How can a binder grip a site made mostly of loops, where oily methionine and proline side chains lie among polar groups that need either water or a hydrogen-bond partner? That is the problem posed by this target, a DUF3347 domain-containing protein from Bacteroidota. The binder is a helical minibinder of 78 residues.

Target sequence: MKKLFLSLLFSAASITAFAQKSDAQIEKLYQNYIAIKNALTQDDVAKTSAAAKVFLQSASAVDFKILSEDNVNKLRKDAGAITEAKNIATQRNYFFNLSDNMAAIANHFKVSSTPVYVQYCPMAKGQWLSNEKEIKNPYYGNSMLTCGSVKAEIKK

Starting binder: QTELEEKREALEEVRGQFETFKKGREERRAKAAAEAGTEEGRKKAKKQDEKDDAFHQHYVTFVKELKAEIAFLALMNQ

Predicted complex (target, then binder):
């Protein structure tokens, strides 16, 4: 009975470790996306570019068995453009599509151990993801930081 | 939910957020006045005021167009 109980615990730990590995790549991708969002809320071109470069590296590292090459290439295209852009308006233009693709990922995979909020601003006609219910708008930054509302909560 | 209802809800949301913008702009202008003694403070304030002017103009245009859409849809539903 003790040996069978230890075997069951060992099997459960192995399943948890495998799930934790898969989640780690997707969670890292999501956290690097949040860094881009937070830099955009600060109207900071240089910080946004730096965060997008880190995101680009993490997207390129995601296991092919988790995200298809086509999905990875979509993320890399937008993050590459944000990295190279020289002004906040251009960075925000590419952030719309990046956010849509990240929302699709968050609906399919567990991206965070806490709830993920899909937030939307009618004036921007754009959505984004957040770890927090508090609205910090990445498309308007300081001018209209609180433009938006929570439209959905993703729990995985 | 109808397209008309969705646009009316968006208009109310955006109007409420514009009140928040006006309050935030008042606070930013007060901070700018406190920092106006340095060239760096004046340049920062000018850049922010230009962004706030652009947002205000976008709001005016957005609301004007949204109201016209609402009026058209309301007429079509008579």
């Amino acid at each position: 009975m003790k040996k069978l109980f230890l075997s069951l615990l060992f099997s459960a730990a192995s399943i948890t470790a495998f799930a934790q590995k898969s989640d780690a790549q997707i969670e890292k991708l999501y956290q690097n996306y949040i860094a881009i969002k937070n830099a955009l809320t600060q109207d900071d071109v240089a910080k946004t570019s730096a965060a997008a470069k880190v995101f680009l590296q993490s997207a390129s590292a995601v296991d092919f068995k988790i995200l298809s090459e086509d999905n990875v290439n979509k993320l890399r295209k937008d993050a590459g453009a944000i990295t190279e852009a020289k002004n906040i308006a251009t960075q925000r233009n590419y952030f719309f599509n990046l956010s849509d693709n990240m929302a699709a990922i968050a609906n399919h995979f567990k991206v965070s151990s806490t709830p993920v909020y899909v937030q939307y601003c009618p004036m921007a006609k754009g959505q984004w993801l957040s770890n927090e219910k508090e609205i910090k708008n990445p498309y308007y930054g300081n001018s209209m930081l609180t433009c938006g509302s929570v439209k959905a909560e993703i729990k995985k | 939910q109808t397209e008309l209802e969705e646009k009316r809800e968006a208009l109310e949301e955006v109007r409420g957020q514009f009140e928040t913008f006006k309050k935030g702009r008042e606070e930013r202008r007060a901070k700018a006045a406190a920092e106006a003694g340095t060239e760096e403070g004046r340049k920062k304030a000018k850049k922010q005021d230009e962004k706030d002017d652009a947002f205000h103009q976008h709001y005016v245009t957005f609301v004007k167009e949204l109201k016209a859409e609402i009026a058209f849809l309301a007429l079509m539903n008579q």

All structures and effects on binding described here are computed, with no experiment behind them. Each round makes an edit to the current lead, the best binder so far, and is judged against it. The starting binder holds that place at first.

What does Q17K do in binder helix 1, where the glutamine rests against target M144 and C147?

Prediction: The effect is negative, and the variant has no reliable modelled pose. A charged lysine may be a poor neighbour for these nonpolar, sulfur-containing side chains. Q17 stays.

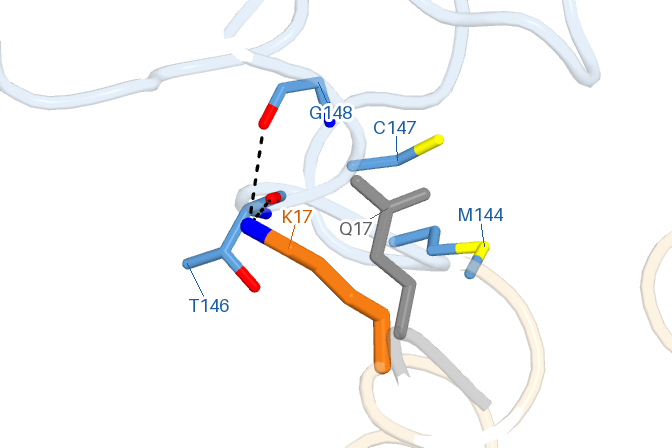
Q17K is shown with the old side chain in gray, the new one in orange, and target M144, T146, C147 and G148 in blue. The close-ups each come from a single predicted structure, whose polar contacts are dashed; the description keeps to bonds found in a majority of the models.

Binder E13, also in helix 1, touches target P122 and hydrogen-bonds to target S149. How does E13T fare?

Prediction: The effect is neutral. Threonine makes no lasting contact with the target, which suggests that the glutamate's contacts contribute little. The current lead is unchanged.

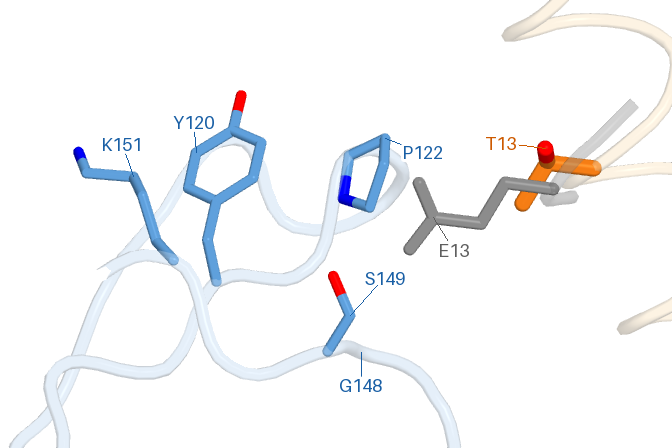
E13T is shown near target P122, G148 and S149.

What about E13Q, which puts an amide in place of the acid that bonds to target S149?

Prediction: Again the effect is neutral, and E13 remains. Glutamine bonds to the backbone of target G148, and other binder residues pick up contacts with target P122 and T146. Meanwhile binder T20, R28 and D52 lose theirs with target M144, N142 and S143, so gains and losses may cancel.

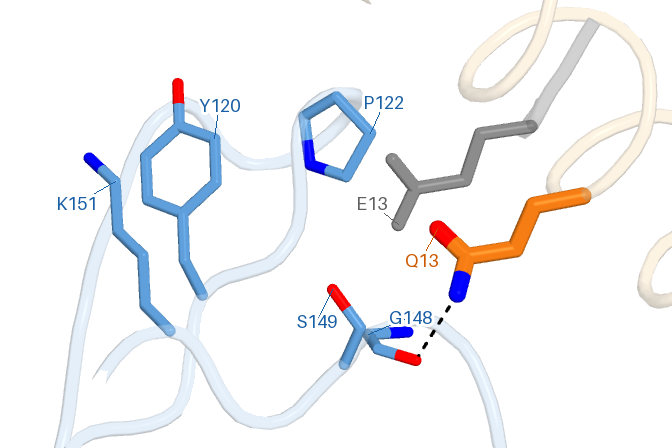
E13Q is shown near target P122, G148 and S149.

In helix 2, binder F62 lies against target P122, M123 and K125. What follows when F62Y adds a hydroxyl to the ring?

Prediction: A positive effect follows, and F62Y enters the current lead. The tyrosine touches only target M123 here, while binder E13 leaves target P122 and binder H58 loses its bond to the target backbone. The contacts do not explain the gain.

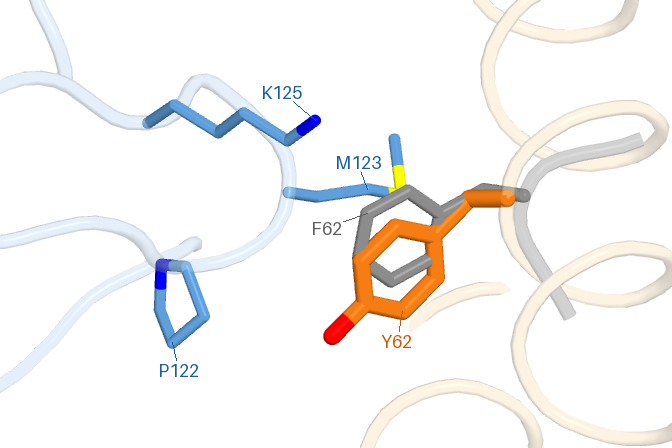
F62Y appears beside target P122, M123 and K125.

Binder F55, in helix 2, sits among target M123, Y140, S143 and M144. How does F55L change predicted binding?

Prediction: The effect is strongly negative, with no dependable bound arrangement. Leucine is still hydrophobic, but it probably cannot span these residues as the broad, flat ring does.

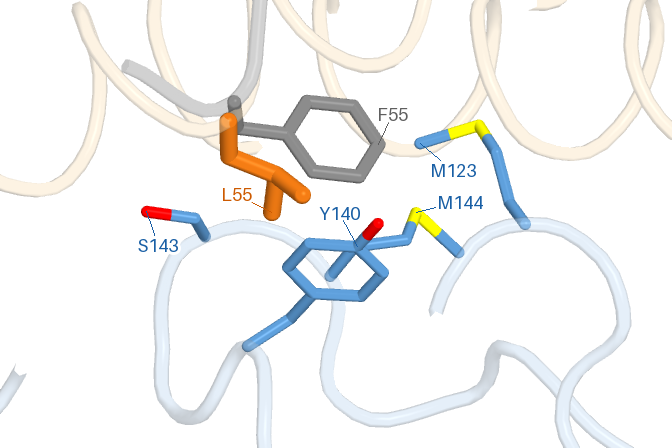
F55L is overlaid on the earlier pose, with target M123, Y140, S143 and M144.

From helix 1, binder R28 touches target N142 and hydrogen-bonds to its backbone. What comes of R28H?

Prediction: The effect is negative, so R28 stays. Histidine makes both of the same contacts, which leaves the loss unexplained, although arginine's reach or charge may matter.

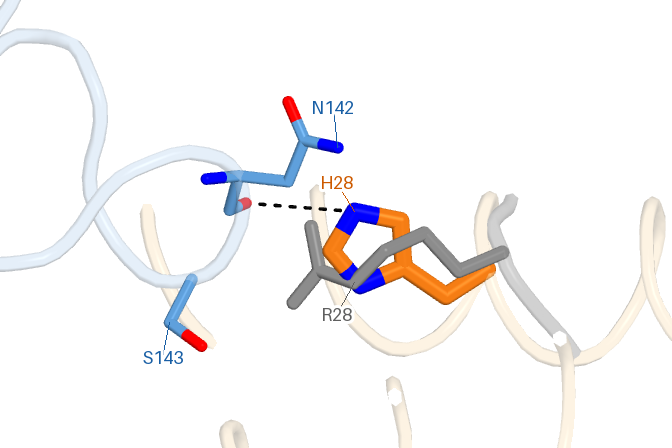
R28H is drawn with target N142 and S143.

What if F55N places a small amide where the binder's ring meets target M123, Y140, S143 and M144?

Prediction: A large negative effect results, and the binder's placement becomes uncertain. Asparagine likely offers too little nonpolar surface to cover the methionines.

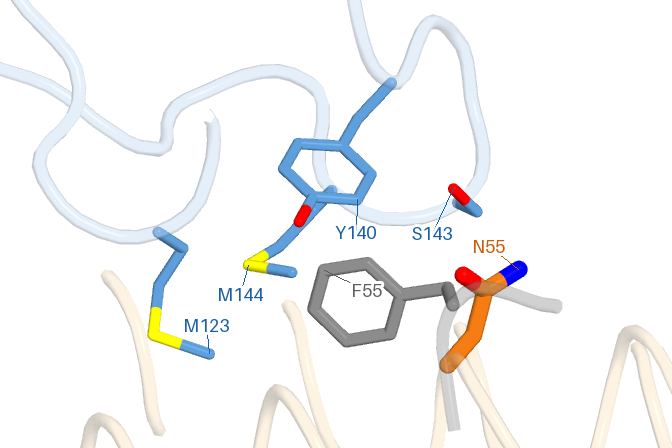
F55N appears among target M123, Y140, S143 and M144.

One turn along helix 2, binder Y59 leans on target M123. How does Y59E compare?

Prediction: Its effect is strongly negative, and no convincing complex emerges. The likely cost is the loss of aromatic packing on the methionine, perhaps compounded by the new charge.

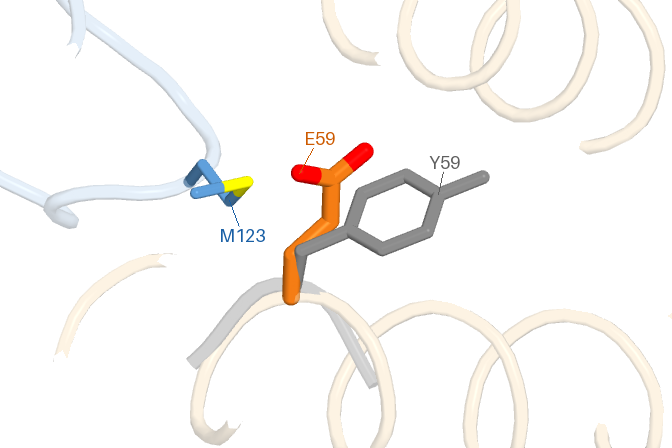
Y59E is overlaid on the earlier pose beside target M123.

Binder V14 meets the same target M123 from helix 1. What does V14E do?

Prediction: The effect is negative, and the edit is dropped. Glutamate only grazes the methionine, and a longer, charged side chain may be awkward beside this oily patch.

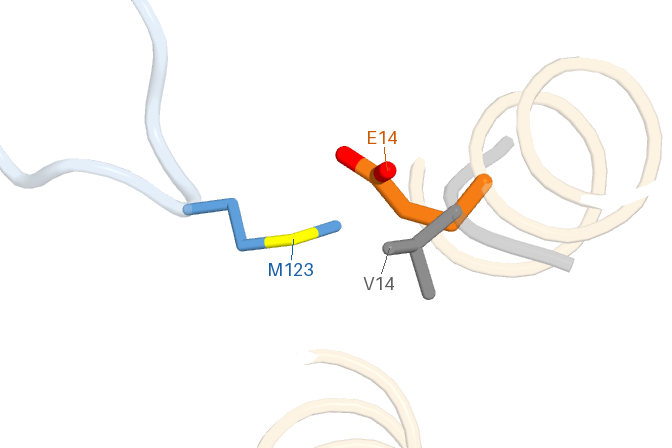
V14E is shown next to target M123.

With F55D, an acid replaces the binder ring that contacts target M123, Y140, S143 and M144. What is the result?

Prediction: The effect is sharply negative, leaving no trustworthy pose. Aspartate shares this outcome with leucine and asparagine, which points to the missing ring as the common cause.

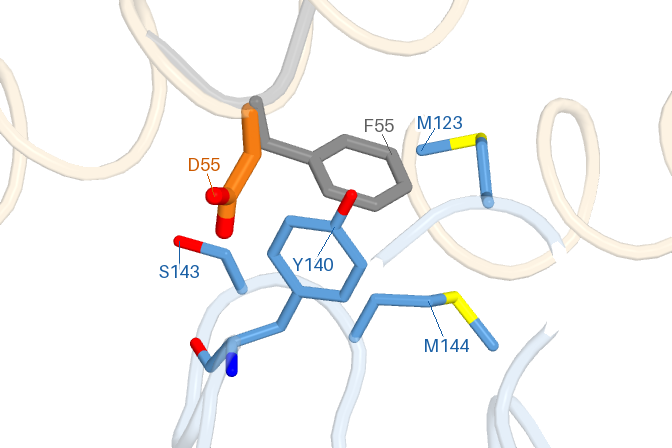
F55D is overlaid on the earlier pose, with target M123, Y140, S143 and M144.

Binder D52, in helix 2, hydrogen-bonds to target S143. What happens with D52A?

Prediction: A strongly negative effect appears, and the binder cannot be placed with confidence. Alanine's side chain cannot form that bond, which may help hold the helix against the target loop.

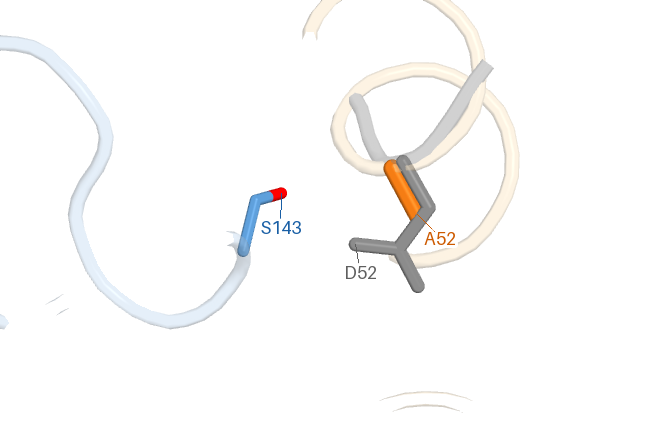
D52A is overlaid on the earlier pose beside target S143.

Its neighbour in the binder, K51, rests against target D43. How does K51A turn out?

Prediction: The effect is positive, so K51A joins F62Y in the current lead. Alanine merely brushes target S143. Removing a long, flexible side chain may ease the fit near that loop, but the contacts offer no clear reason.

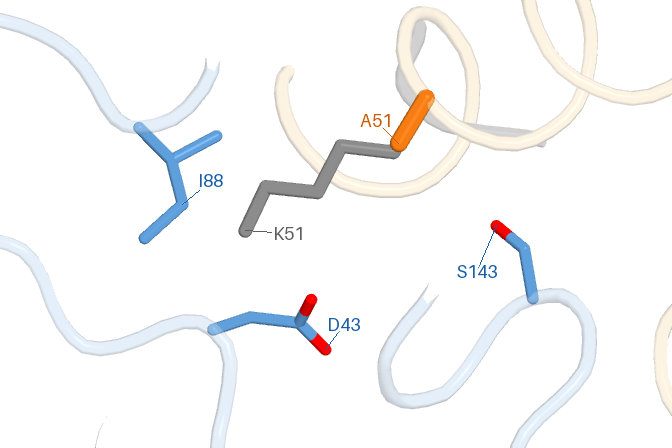
K51A is drawn with target D43, I88 and S143.

In the current lead, binder Q17 lies against target M144. What does Q17A bring?

Prediction: It brings a negative effect. Alanine still reaches the methionine, but a lone methyl group probably covers less of it. Q17 is retained.

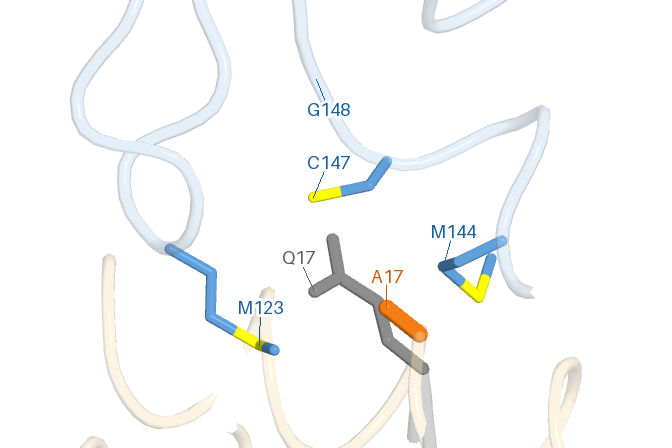
Q17A appears near target M123, M144 and C147.

What if Y59Q swaps the binder ring on target M123 for an uncharged amide?

Prediction: The effect is heavily negative, with no reliable pose. Since glutamine and glutamate both fare so poorly, losing the ring seems to matter more than gaining a charge.

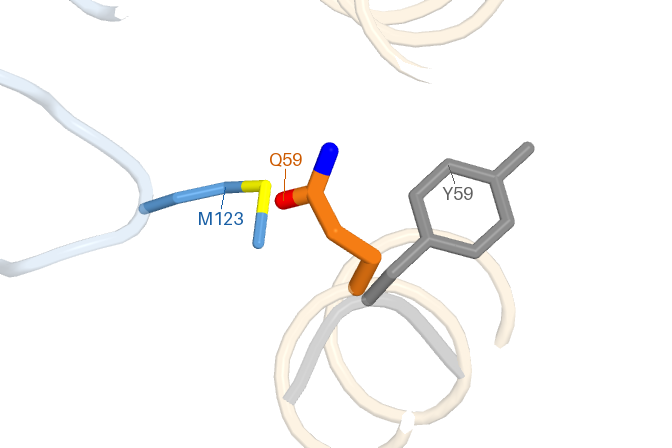
Y59Q is overlaid on the earlier pose beside target M123.

Binder Y62 now contacts both P122 and M123 of the target. How does the larger ring of Y62W fare?

Prediction: The effect is strongly negative, and the modelled complex is uncertain. Tryptophan may be too wide for a space that accepts phenylalanine or tyrosine. Y62 stays.

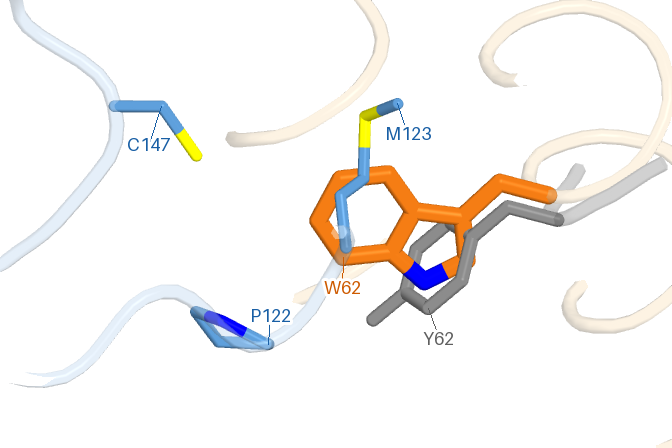
Y62W is overlaid on the earlier pose, with target P122, M123 and C147.

Binder H58, in helix 2, sits against target M123 and Y140. What follows from H58D?

Prediction: A positive effect carries H58D into the current lead. Aspartate touches target Y140 and hydrogen-bonds to it, although binder F55 loses contact with target S143. A short carboxylate is a good acceptor for a tyrosine hydroxyl, which plausibly accounts for the gain.

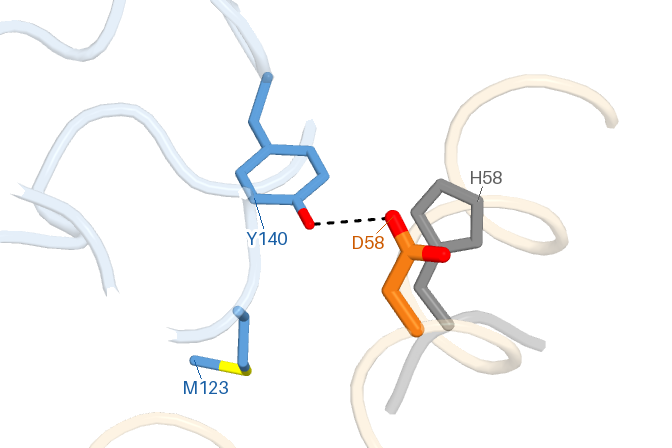
H58D is shown with target M123 and Y140.

Back in helix 1, what happens when V14A shortens the binder side chain resting on target M123?

Prediction: The effect is positive, and the current lead takes on V14A. Alanine hardly reaches the methionine, so added contact is not the explanation. Given the earlier loss with glutamate, a small nonpolar residue may leave more room for the surrounding side chains to settle.

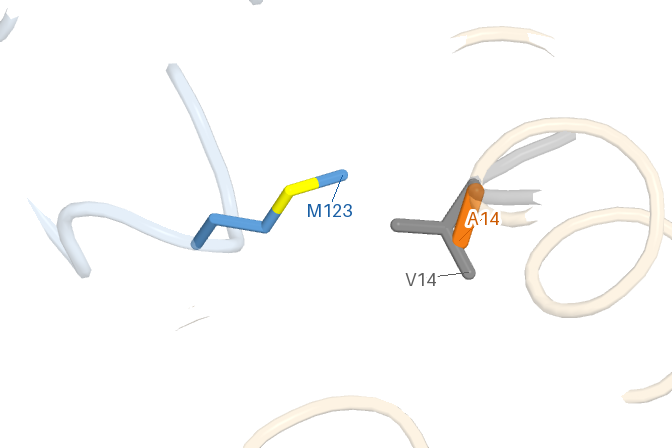
V14A is shown next to target M123.

Binder D58 now touches target M123 and Y140 and bonds to the latter. What does D58W do?

Prediction: The effect is strongly negative, and no credible pose is found. Tryptophan removes the carboxylate and probably crowds a position that accommodates the smaller histidine and aspartate.

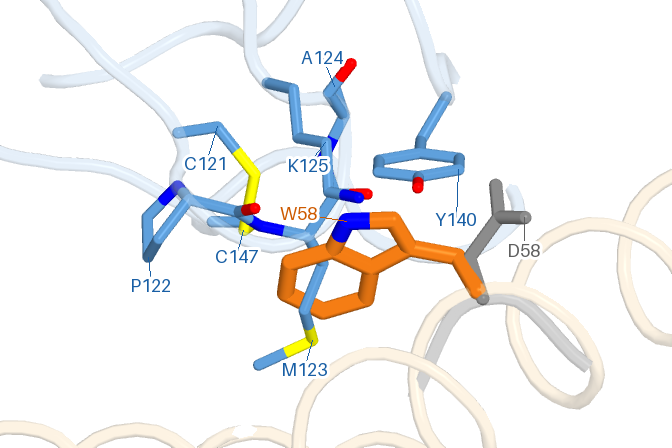
D58W is overlaid on the earlier pose, with target residues including M123, K125 and Y140.

Binder Q17 now lies against target M123 and M144. How does Q17V compare?

Prediction: The effect is neutral, so the current lead keeps glutamine. Valine contacts both methionines and target C147. Taken with the alanine and lysine results, this suggests that moderate, uncharged bulk matters more here than the amide.

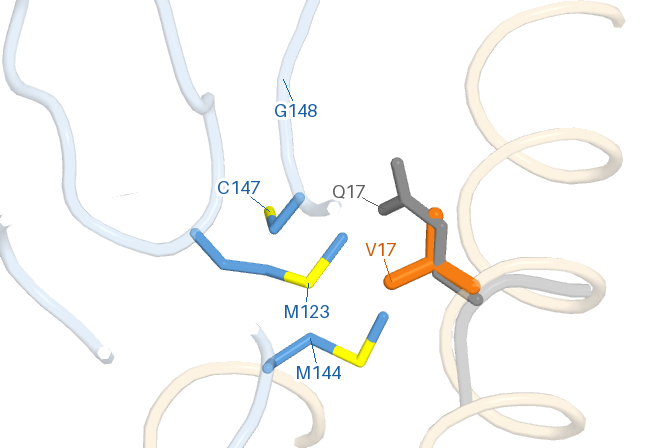
Q17V appears near target M123, M144 and C147.

The best design overall carries V14A/K51A/H58D/F62Y, and the combined predicted effect relative to the start is strongly positive.

Final binder: QTELEEKREALEEARGQFETFKKGREERRAKAAAEAGTEEGRKKAKKQDEADDAFHQDYVTYVKELKAEIAFLALMNQ

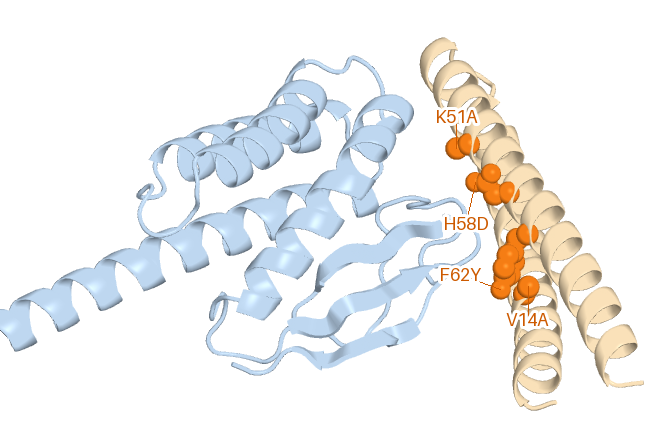
The final complex shows the target in pale blue and the binder in pale orange, with side chains that differ from the start as orange spheres.

For this target, the predictions favor aromatic packing around its methionines, bordered by hydrogen bonds. In the confidently modelled final complex, binder F55 spans target M123, Y140 and M144, binder Y59 covers target M123, and binder Y62 meets target P122 and M123. Positions 55 and 59 appear to need their rings, and position 62 does best with tyrosine among the residues tried. From helix 1, binder Q17 and T20 add cover for target M144, with valine an acceptable alternative at 17.

Around that core, the predictions favor aspartates at binder positions 52 and 58, bonding to target S143 and Y140 respectively, and arginine at 28, reaching the backbone of target N142 and S143. Binder Q48 also bonds to target N142 and S143, and binder E65 forms a salt bridge with target K125, though no edit tests either. Alanine is preferred at binder positions 14 and 51, while 13 tolerates the polar substitutions tried.

The binder changes to avoid, on these predictions, are removing the ring at 55 or 59, placing tryptophan at 58 or 62, trimming 17 or 52 to alanine, and introducing glutamate at 14, lysine at 17 or histidine at 28.